The target was a glycosyltransferase 2-like domain-containing protein from Lentilactobacillus kisonensis.

Target sequence: MQILAQFPISAYTDRKQVEAFTMTNSPLVTISIPAYNLGTYLQKTLQSIFEQTYQNFEIILVDDASTDSTAGTIREAAQKDDRIRAHYYEKHEGVSKARNFAIDNAKGDIIVFVTAMICWLRITLK

Starting minibinder sequence: QEDSKVDAGVLFRKKGKYRIILYFSQPVSKEEAKELAKEFLKSFKPFKKANYTIDVKPVDDSNAPPDFKGKYRAVITLKDLQ

A model of the two together, with the target as the first chain:
């Protein structure tokens, strides 16, 4: 029995900290997901993101030259939802480079970044 | 997870100022959390000559899922970057 690691991430934000970093009550959140050979984890992670009550987000998915079905899953997801922005490396570059790419290309002032093994995410803004 | 023990984070940015909150899935010590935050900053592209602070705080259990075992979060504030 394999137990999937769930790393629930609450983007718990003190409202005064949000106001110091943004001028809006509903800021755009960029969710950074570096992906390398995720098998079925990616679908679960995406499902948890879309099931959240906070919906003003974009997702930057970087395929780090996966050799399994991961890149196909990314292509399918990006075709179904315009909030998903996909990027594909030609060779394996590592999670730090994929994360920095997402930070450089994020449109949001709040960026949530996760490792490839996260299959559960919660964003809470007050 | 091979590249980092940081499982997730939230980054806030505005006008070259950054605040980063790092979460650790394993129940690392307060000192371990501080060292892991320093290692994360080495790979973080905007971290060039920036003044920063690292404050290690308990995780707020009210926002954690039932099986989350991390005890600490690292709050990193980077001052104005050039």
């Amino acid at each position: 029995m394999q137990i999937l690691a769930q790393f629930p991430i609450s983007a718990y934000t003190d409202r005064k900290q949000v106001e110091a970093f943004t001028m809006t009550n509903s800021p755009l959140v960029t969710i950074s997901i570096p992906a390398y050979n995720l098998g079925t984890y990616l679908q679960k992670t995406l499902q948890s993101i879309f099931e959240q009550t906070y919906q003003n987000f974009e997702i930057i998915l970087v395929d780090d030259a996966s050799t399994d079905s991961t890149a196909g899953t990314i292509r399918e997801a990006a075709q179904k939802d315009d909030r998903i922005r996909a990027h594909y490396y030609e060779k394996h570059e590592g999670v730090s480079k994929a994360r920095n790419f997402a930070i450089d290309n994020a449109k949001g002032d709040i960026i949530v970044f996760v490792t490839a093994m996260i299959c559960w995410l919660r964003i809470t803004l007050k | 997870q091979e590249d980092s023990k940081v499982d997730a984070g939230v980054l806030f940015r505005k006008k070259g100022k950054y605040r980063i909150i790092l979460y650790f899935s394993q129940p690392v010590s307060k000192e371990e959390a501080k060292e892991l935050a320093k290692e994360f900053l080495k790979s973080f592209k905007p971290f060039k000559k920036a003044n920063y602070t690292i404050d290690v705080k308990p995780v707020d259990d009210s926002n954690a899922p039932p099986d989350f075992k991390g005890k600490y979060r690292a709050v990193i504030t980077l001052k104005d970057l050039q």

Every structure and binding effect described here was computed, and none was measured.

The first step, L11->F + N63->K + D67->S, underperformed the starting design in silico. On the binder's first strand, F11 kept leucine's backbone hydrogen bond and packing with target I111 and also reached F113, while the two loop substitutions gave up only glancing contacts. The pose shifted, however, and binder A8 and V10 came off target V114 and V112, so the larger ring may have unseated its neighbours.

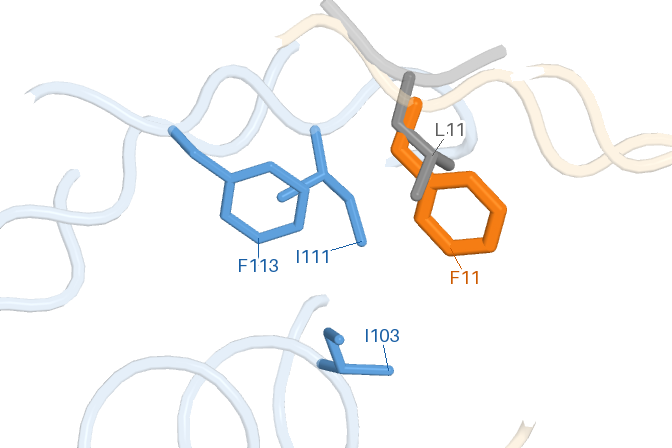
L11->F beside target I103, I111 and F113, with the old side chain gray, the new one orange and target residues blue. Here and below, any dashes link polar atoms that lie close in one sampled model; a bond that most other predictions lack is treated as absent in the text.

Y18->L + N63->L scored far below the starting design. Loop residue L63 found target A11, but second-strand position 18 stopped grazing target F21, and binder K14 and R19 lost that ring too. The tyrosine may have helped hold this part of the sheet in place.

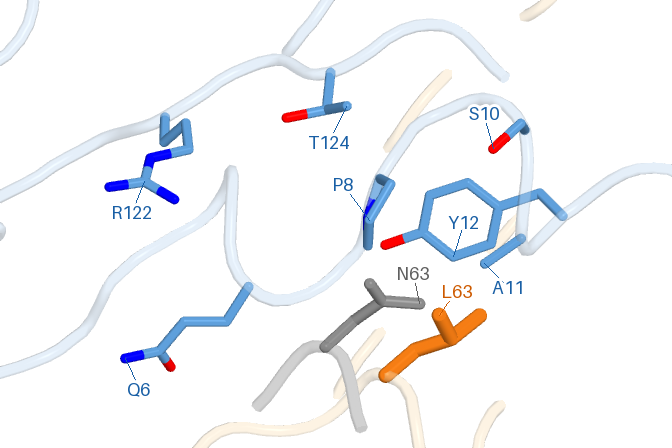
N63->L near target S10, A11, R122 and T124.

A8->I was predicted to be beneficial and gave the new working design. Alanine, on the first strand, had touched target I9 and V114; isoleucine lay against Y12, V114 and W120. The pose adjusted, bringing binder L11 and F44 onto target F113. The branched side chain probably filled a hydrophobic space that a methyl group had left partly empty.

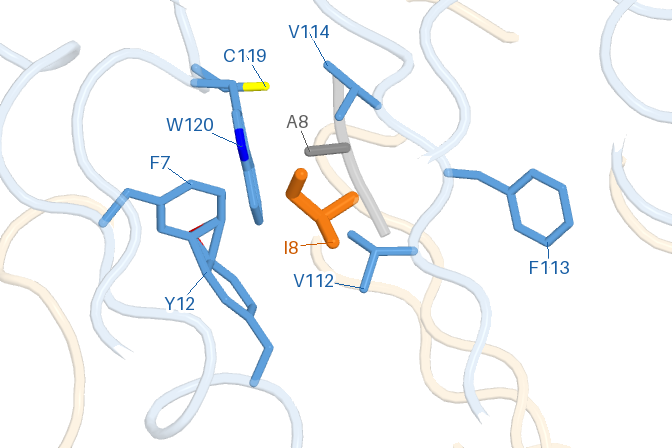
A8->I among target Y12, V114 and W120.

With F44->W + P65->A, the binder scored below the working design. In the loop after the first helix, tryptophan met the same target residues as phenylalanine (R99, I103 and F113), while loop position 65 traded target A11 for Q6. The extra bulk thus found no new partner, and in the shifted pose binder D7 lost its hydrogen bond to target T115.

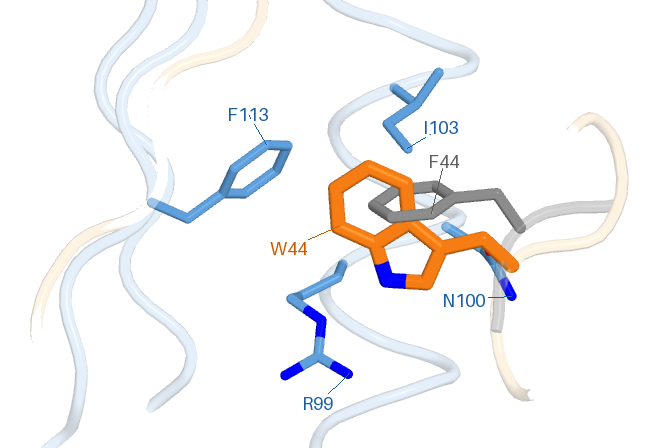
F44->W against target R99, I103 and F113.

K14->R + S43->K was predicted to be harmful. At the end of the first strand, arginine retained target F21, reached M23 and hydrogen-bonded to the A20 backbone. Helix position 43 kept its backbone bond to target N100. The pose moved, but the contacts offered no clear reason for the decline.

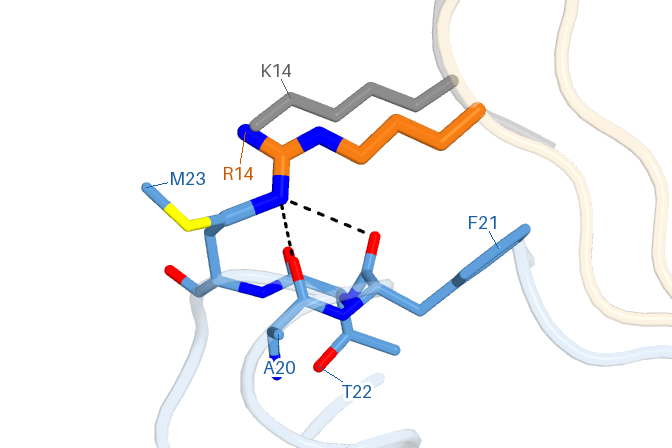
K14->R beside target A20, F21, T22 and M23.

The single substitution D3->Y underperformed in silico. This N-terminal loop residue exchanged a salt bridge with target R99 for packing against P34, Y36 and V95 and a hydrogen bond to D64. The binder shifted, its V6 losing a backbone bond to target T115 and its F47 leaving target I103. Accommodating the ring apparently cost more than it returned.

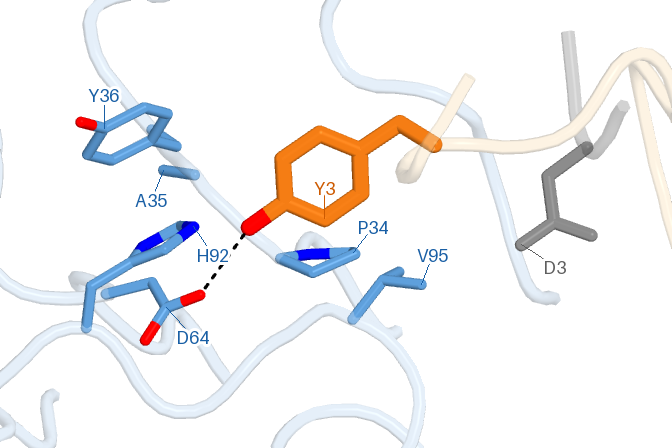
D3->Y near target P34, Y36, D64 and V95, with the old binder superposed on the new pose.

G9->A + K57->E outperformed the working design in silico, and both substitutions were carried forward. Position 9 kept its backbone pairing with target F113 and now set a methyl group against that residue, while binder F12 gained target Q17 and M23. Third-strand position 57 had no lasting target contact in either form, making alanine the likelier contributor, though it was not tested alone.

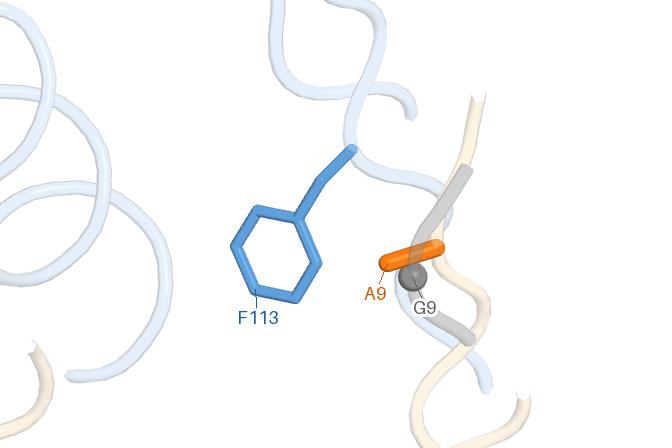
G9->A next to target F113.

R19->K + F44->R was predicted to be strongly deleterious. On the second strand, lysine still touched target Q17 and F21 but lacked arginine's hydrogen bond to Q17. Binder R44 retained target I103 and lost R99 and F113. A positive charge plausibly suited this largely hydrophobic patch poorly, especially beside another arginine.

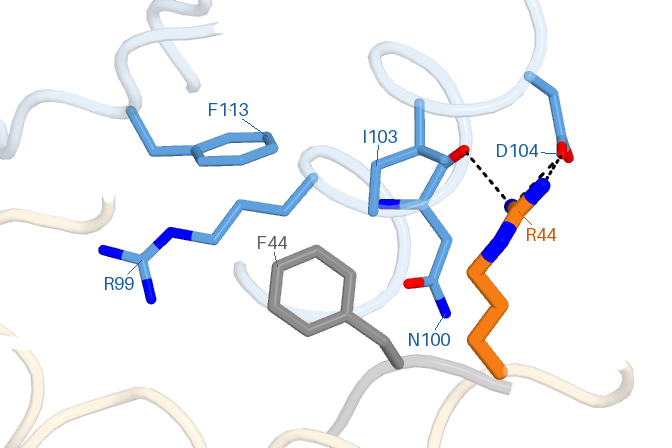
F44->R near target R99, I103 and F113.

A33->V was neutral in the prediction and was not kept. Neither side chain at this first-helix position made a persistent contact with the target, consistent with a site outside the interface.

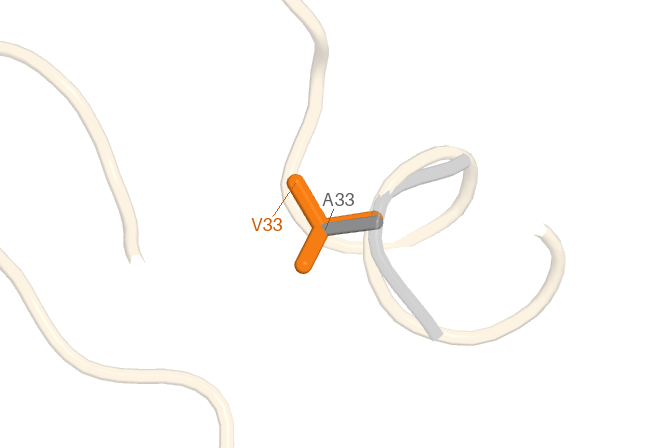
A33->V, with no target residue close enough to draw.

K17->Y + Y23->L + S43->T scored far below the working design. The second-strand substitutions changed little locally: position 17 stayed on target F21, and position 23 still only brushed Y12. Threonine kept the backbone bond to target N100 and added S96. Yet the pose shifted and binder I8 and V10 both lost target Y12, suggesting a less well seated first strand.

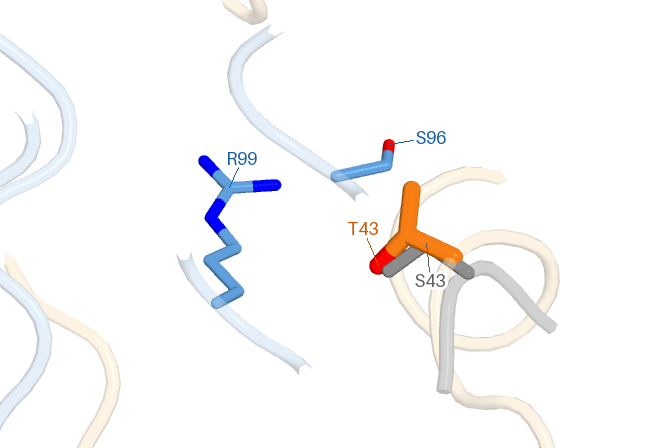
S43->T beside target S96 and R99.

V10->E + N63->F was predicted to be very harmful, and the binder could not be placed reliably, so its new contacts were unknown. Valine had rested against target Y12 and V112, whereas N63 had no stable partner. Burying a carboxylate in the middle of the pairing strand was a likely cause, although the phenylalanine could not be excluded.

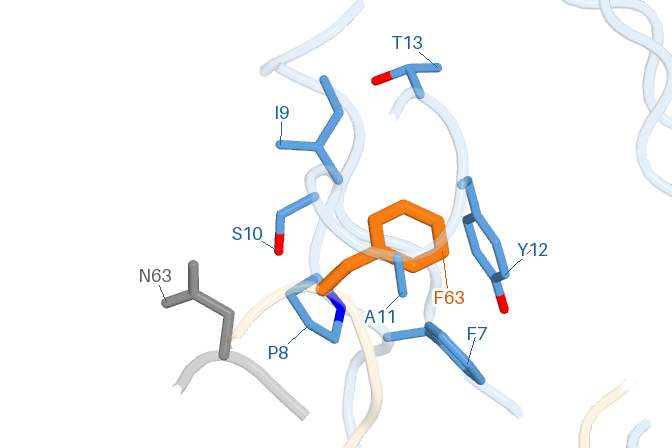
N63->F near target F7 through T13, with the variant superposed on the earlier design's pose.

The next step, P65->I + D67->W, scored about level with the working design and was set aside. Isoleucine replaced proline's contact with target P8 by F7, A11 and Y12, and position 67, previously free, reached F7 and R122. Binder L11 and F47 both lost target I103, which may have offset the added loop packing.

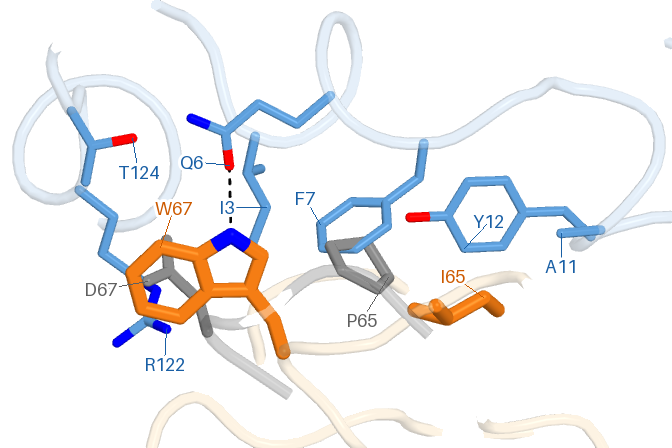
P65->I + D67->W near target F7, A11, Y12 and R122.

Q26->M was predicted to be harmless but was not adopted. This loop position stayed essentially clear of the target, so a more hydrophobic side chain presumably had nothing to bury itself against.

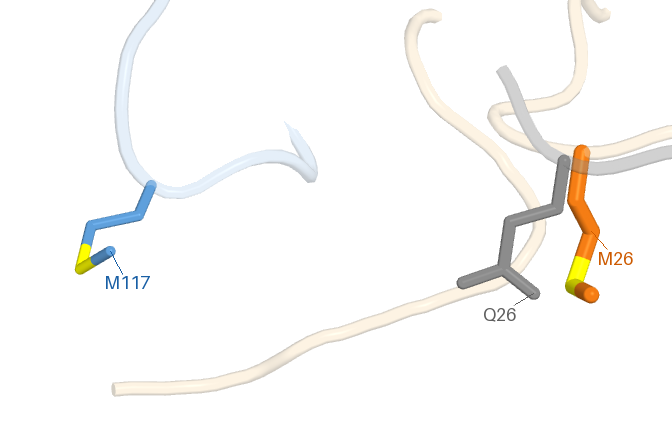
Q26->M with target M117.

L11->W + Y18->V underperformed by a wide margin in silico. Tryptophan merely reproduced leucine's contacts with target I103, I111 and F113, and valine dropped the light touch on F21. Along the first strand, binder V10, F12 and K14 lost target V112, M23 and T22, respectively. Enlarging L11 and replacing Y18 had each accompanied an earlier decline, so either could have been responsible.

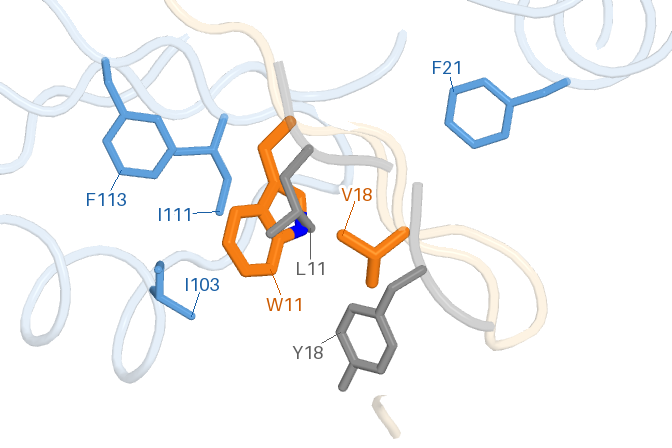
L11->W + Y18->V with target F21, I103, I111 and F113.

For D7->T + A9->F, the predicted effect was severely deleterious. Threonine preserved the backbone bond to target T115 but gave up I118. Phenylalanine stayed paired with target F113 and reached R99, while binder F12, K14 and K17 lost contacts around target F21 to M23. Position 9 may have had room for a methyl group but not a ring, though the two substitutions were not separated.

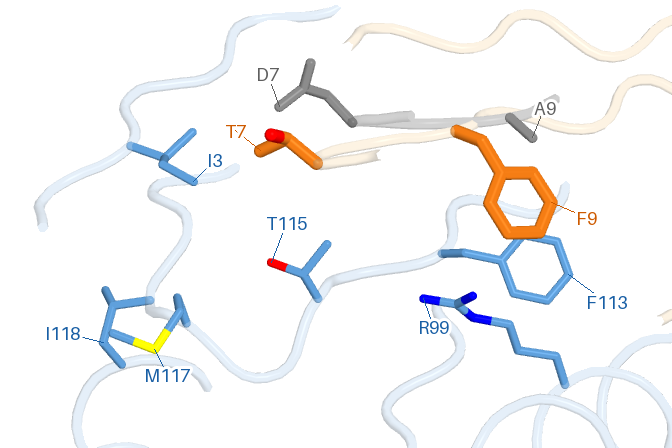
D7->T + A9->F beside target R99, F113, T115 and I118.

K14->G + F44->L + L78->I scored above the working design and replaced it. Glycine surrendered the hydrogen bond to target T22 and most contact with F21, but binder K15 took over, lying against F21 and bonding to the backbone of target E19 and T22. Glycine's flexibility may have allowed that handover. L44 kept only target I103, losing R99 and F113, and fourth-strand position 78 remained off the interface. No one substitution could be credited.

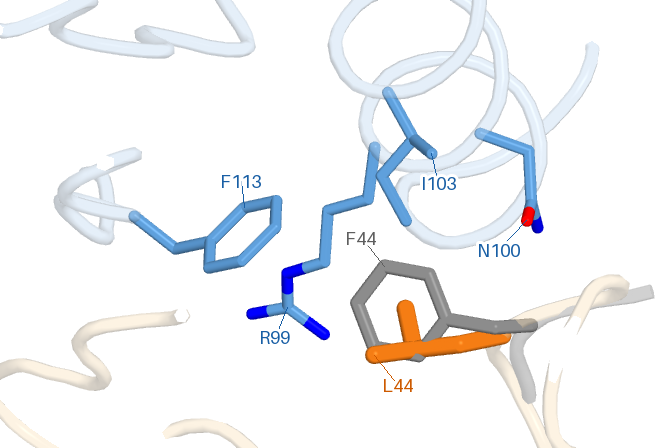
F44->L near target R99, I103 and F113.

D3->E + K45->R was predicted to be neutral, leaving the working design unchanged. Glutamate lost the salt bridge to target R99 and only skimmed M117, while loop residue R45 kept lysine's contacts with target N100 and formed a salt bridge with D104. One ion pair may simply have compensated for the other.

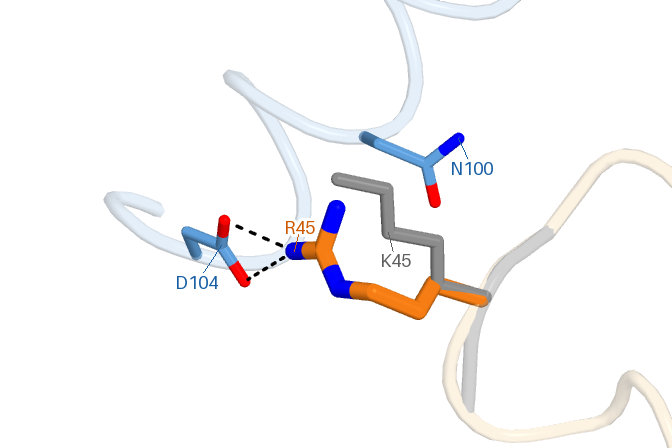
K45->R beside target N100 and D104.

P46->V made no appreciable difference in silico and was not retained. Proline and valine both rested on target I103, suggesting that either small nonpolar side chain served in this loop.

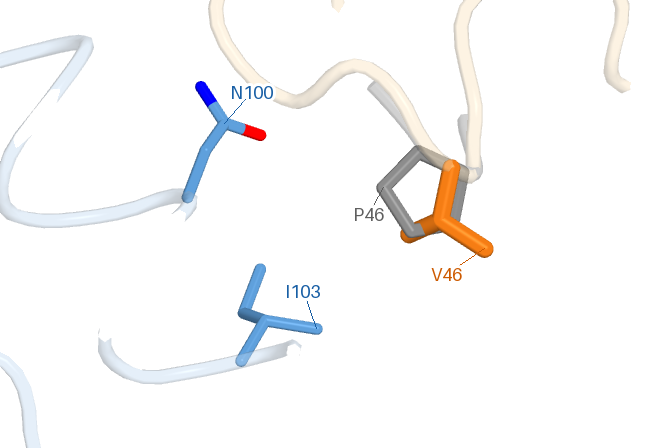
P46->V next to target N100 and I103.

The best design overall carried A8->I + G9->A + K14->G + F44->L + K57->E + L78->I. It scored far above the start, with a confidently predicted interface.

Final sequence: QEDSKVDIAVLFRGKGKYRIILYFSQPVSKEEAKELAKEFLKSLKPFKKANYTIDVEPVDDSNAPPDFKGKYRAVITIKDLQ

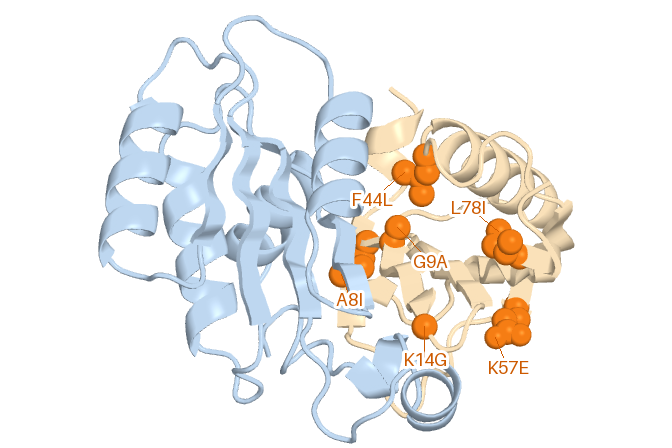
The final complex, with the target pale blue, the binder pale orange and the side chains that differ from the start as orange spheres.

Taken together, the predictions favored a binder whose first strand paired through A9, L11 and R13 with the backbone of target F113, I111 and D109, with R13 also bonding to the backbone of target I103, A106 and G108. That strand did best with hydrophobic side chains of matched size: isoleucine at 8 against target Y12 and I118, alanine at 9 on F113, valine at 10 on V112, leucine at 11 on I111 and phenylalanine at 12 against F21 and I110. Only the gain at position 8 was isolated.

Around the strand, the favored design covered target F113 and I103 with nonpolar F40, L44 and P46, and bonded to target N100 through the backbone of S43 and K45. Following a glycine at 14, the long basic side chains of K15, K17 and R19 lay against target F21 and formed hydrogen bonds nearby.

The predictions argued against tyrosine at binder position 3 and, on evidence from combined substitutions, against aromatic rings at 9 or 11, charge at 10 or 44, tryptophan at 44, and replacing Y18, S43 or N63. Extra contacts from outlying loops brought no predicted gain when contacts along the pairing strand were lost.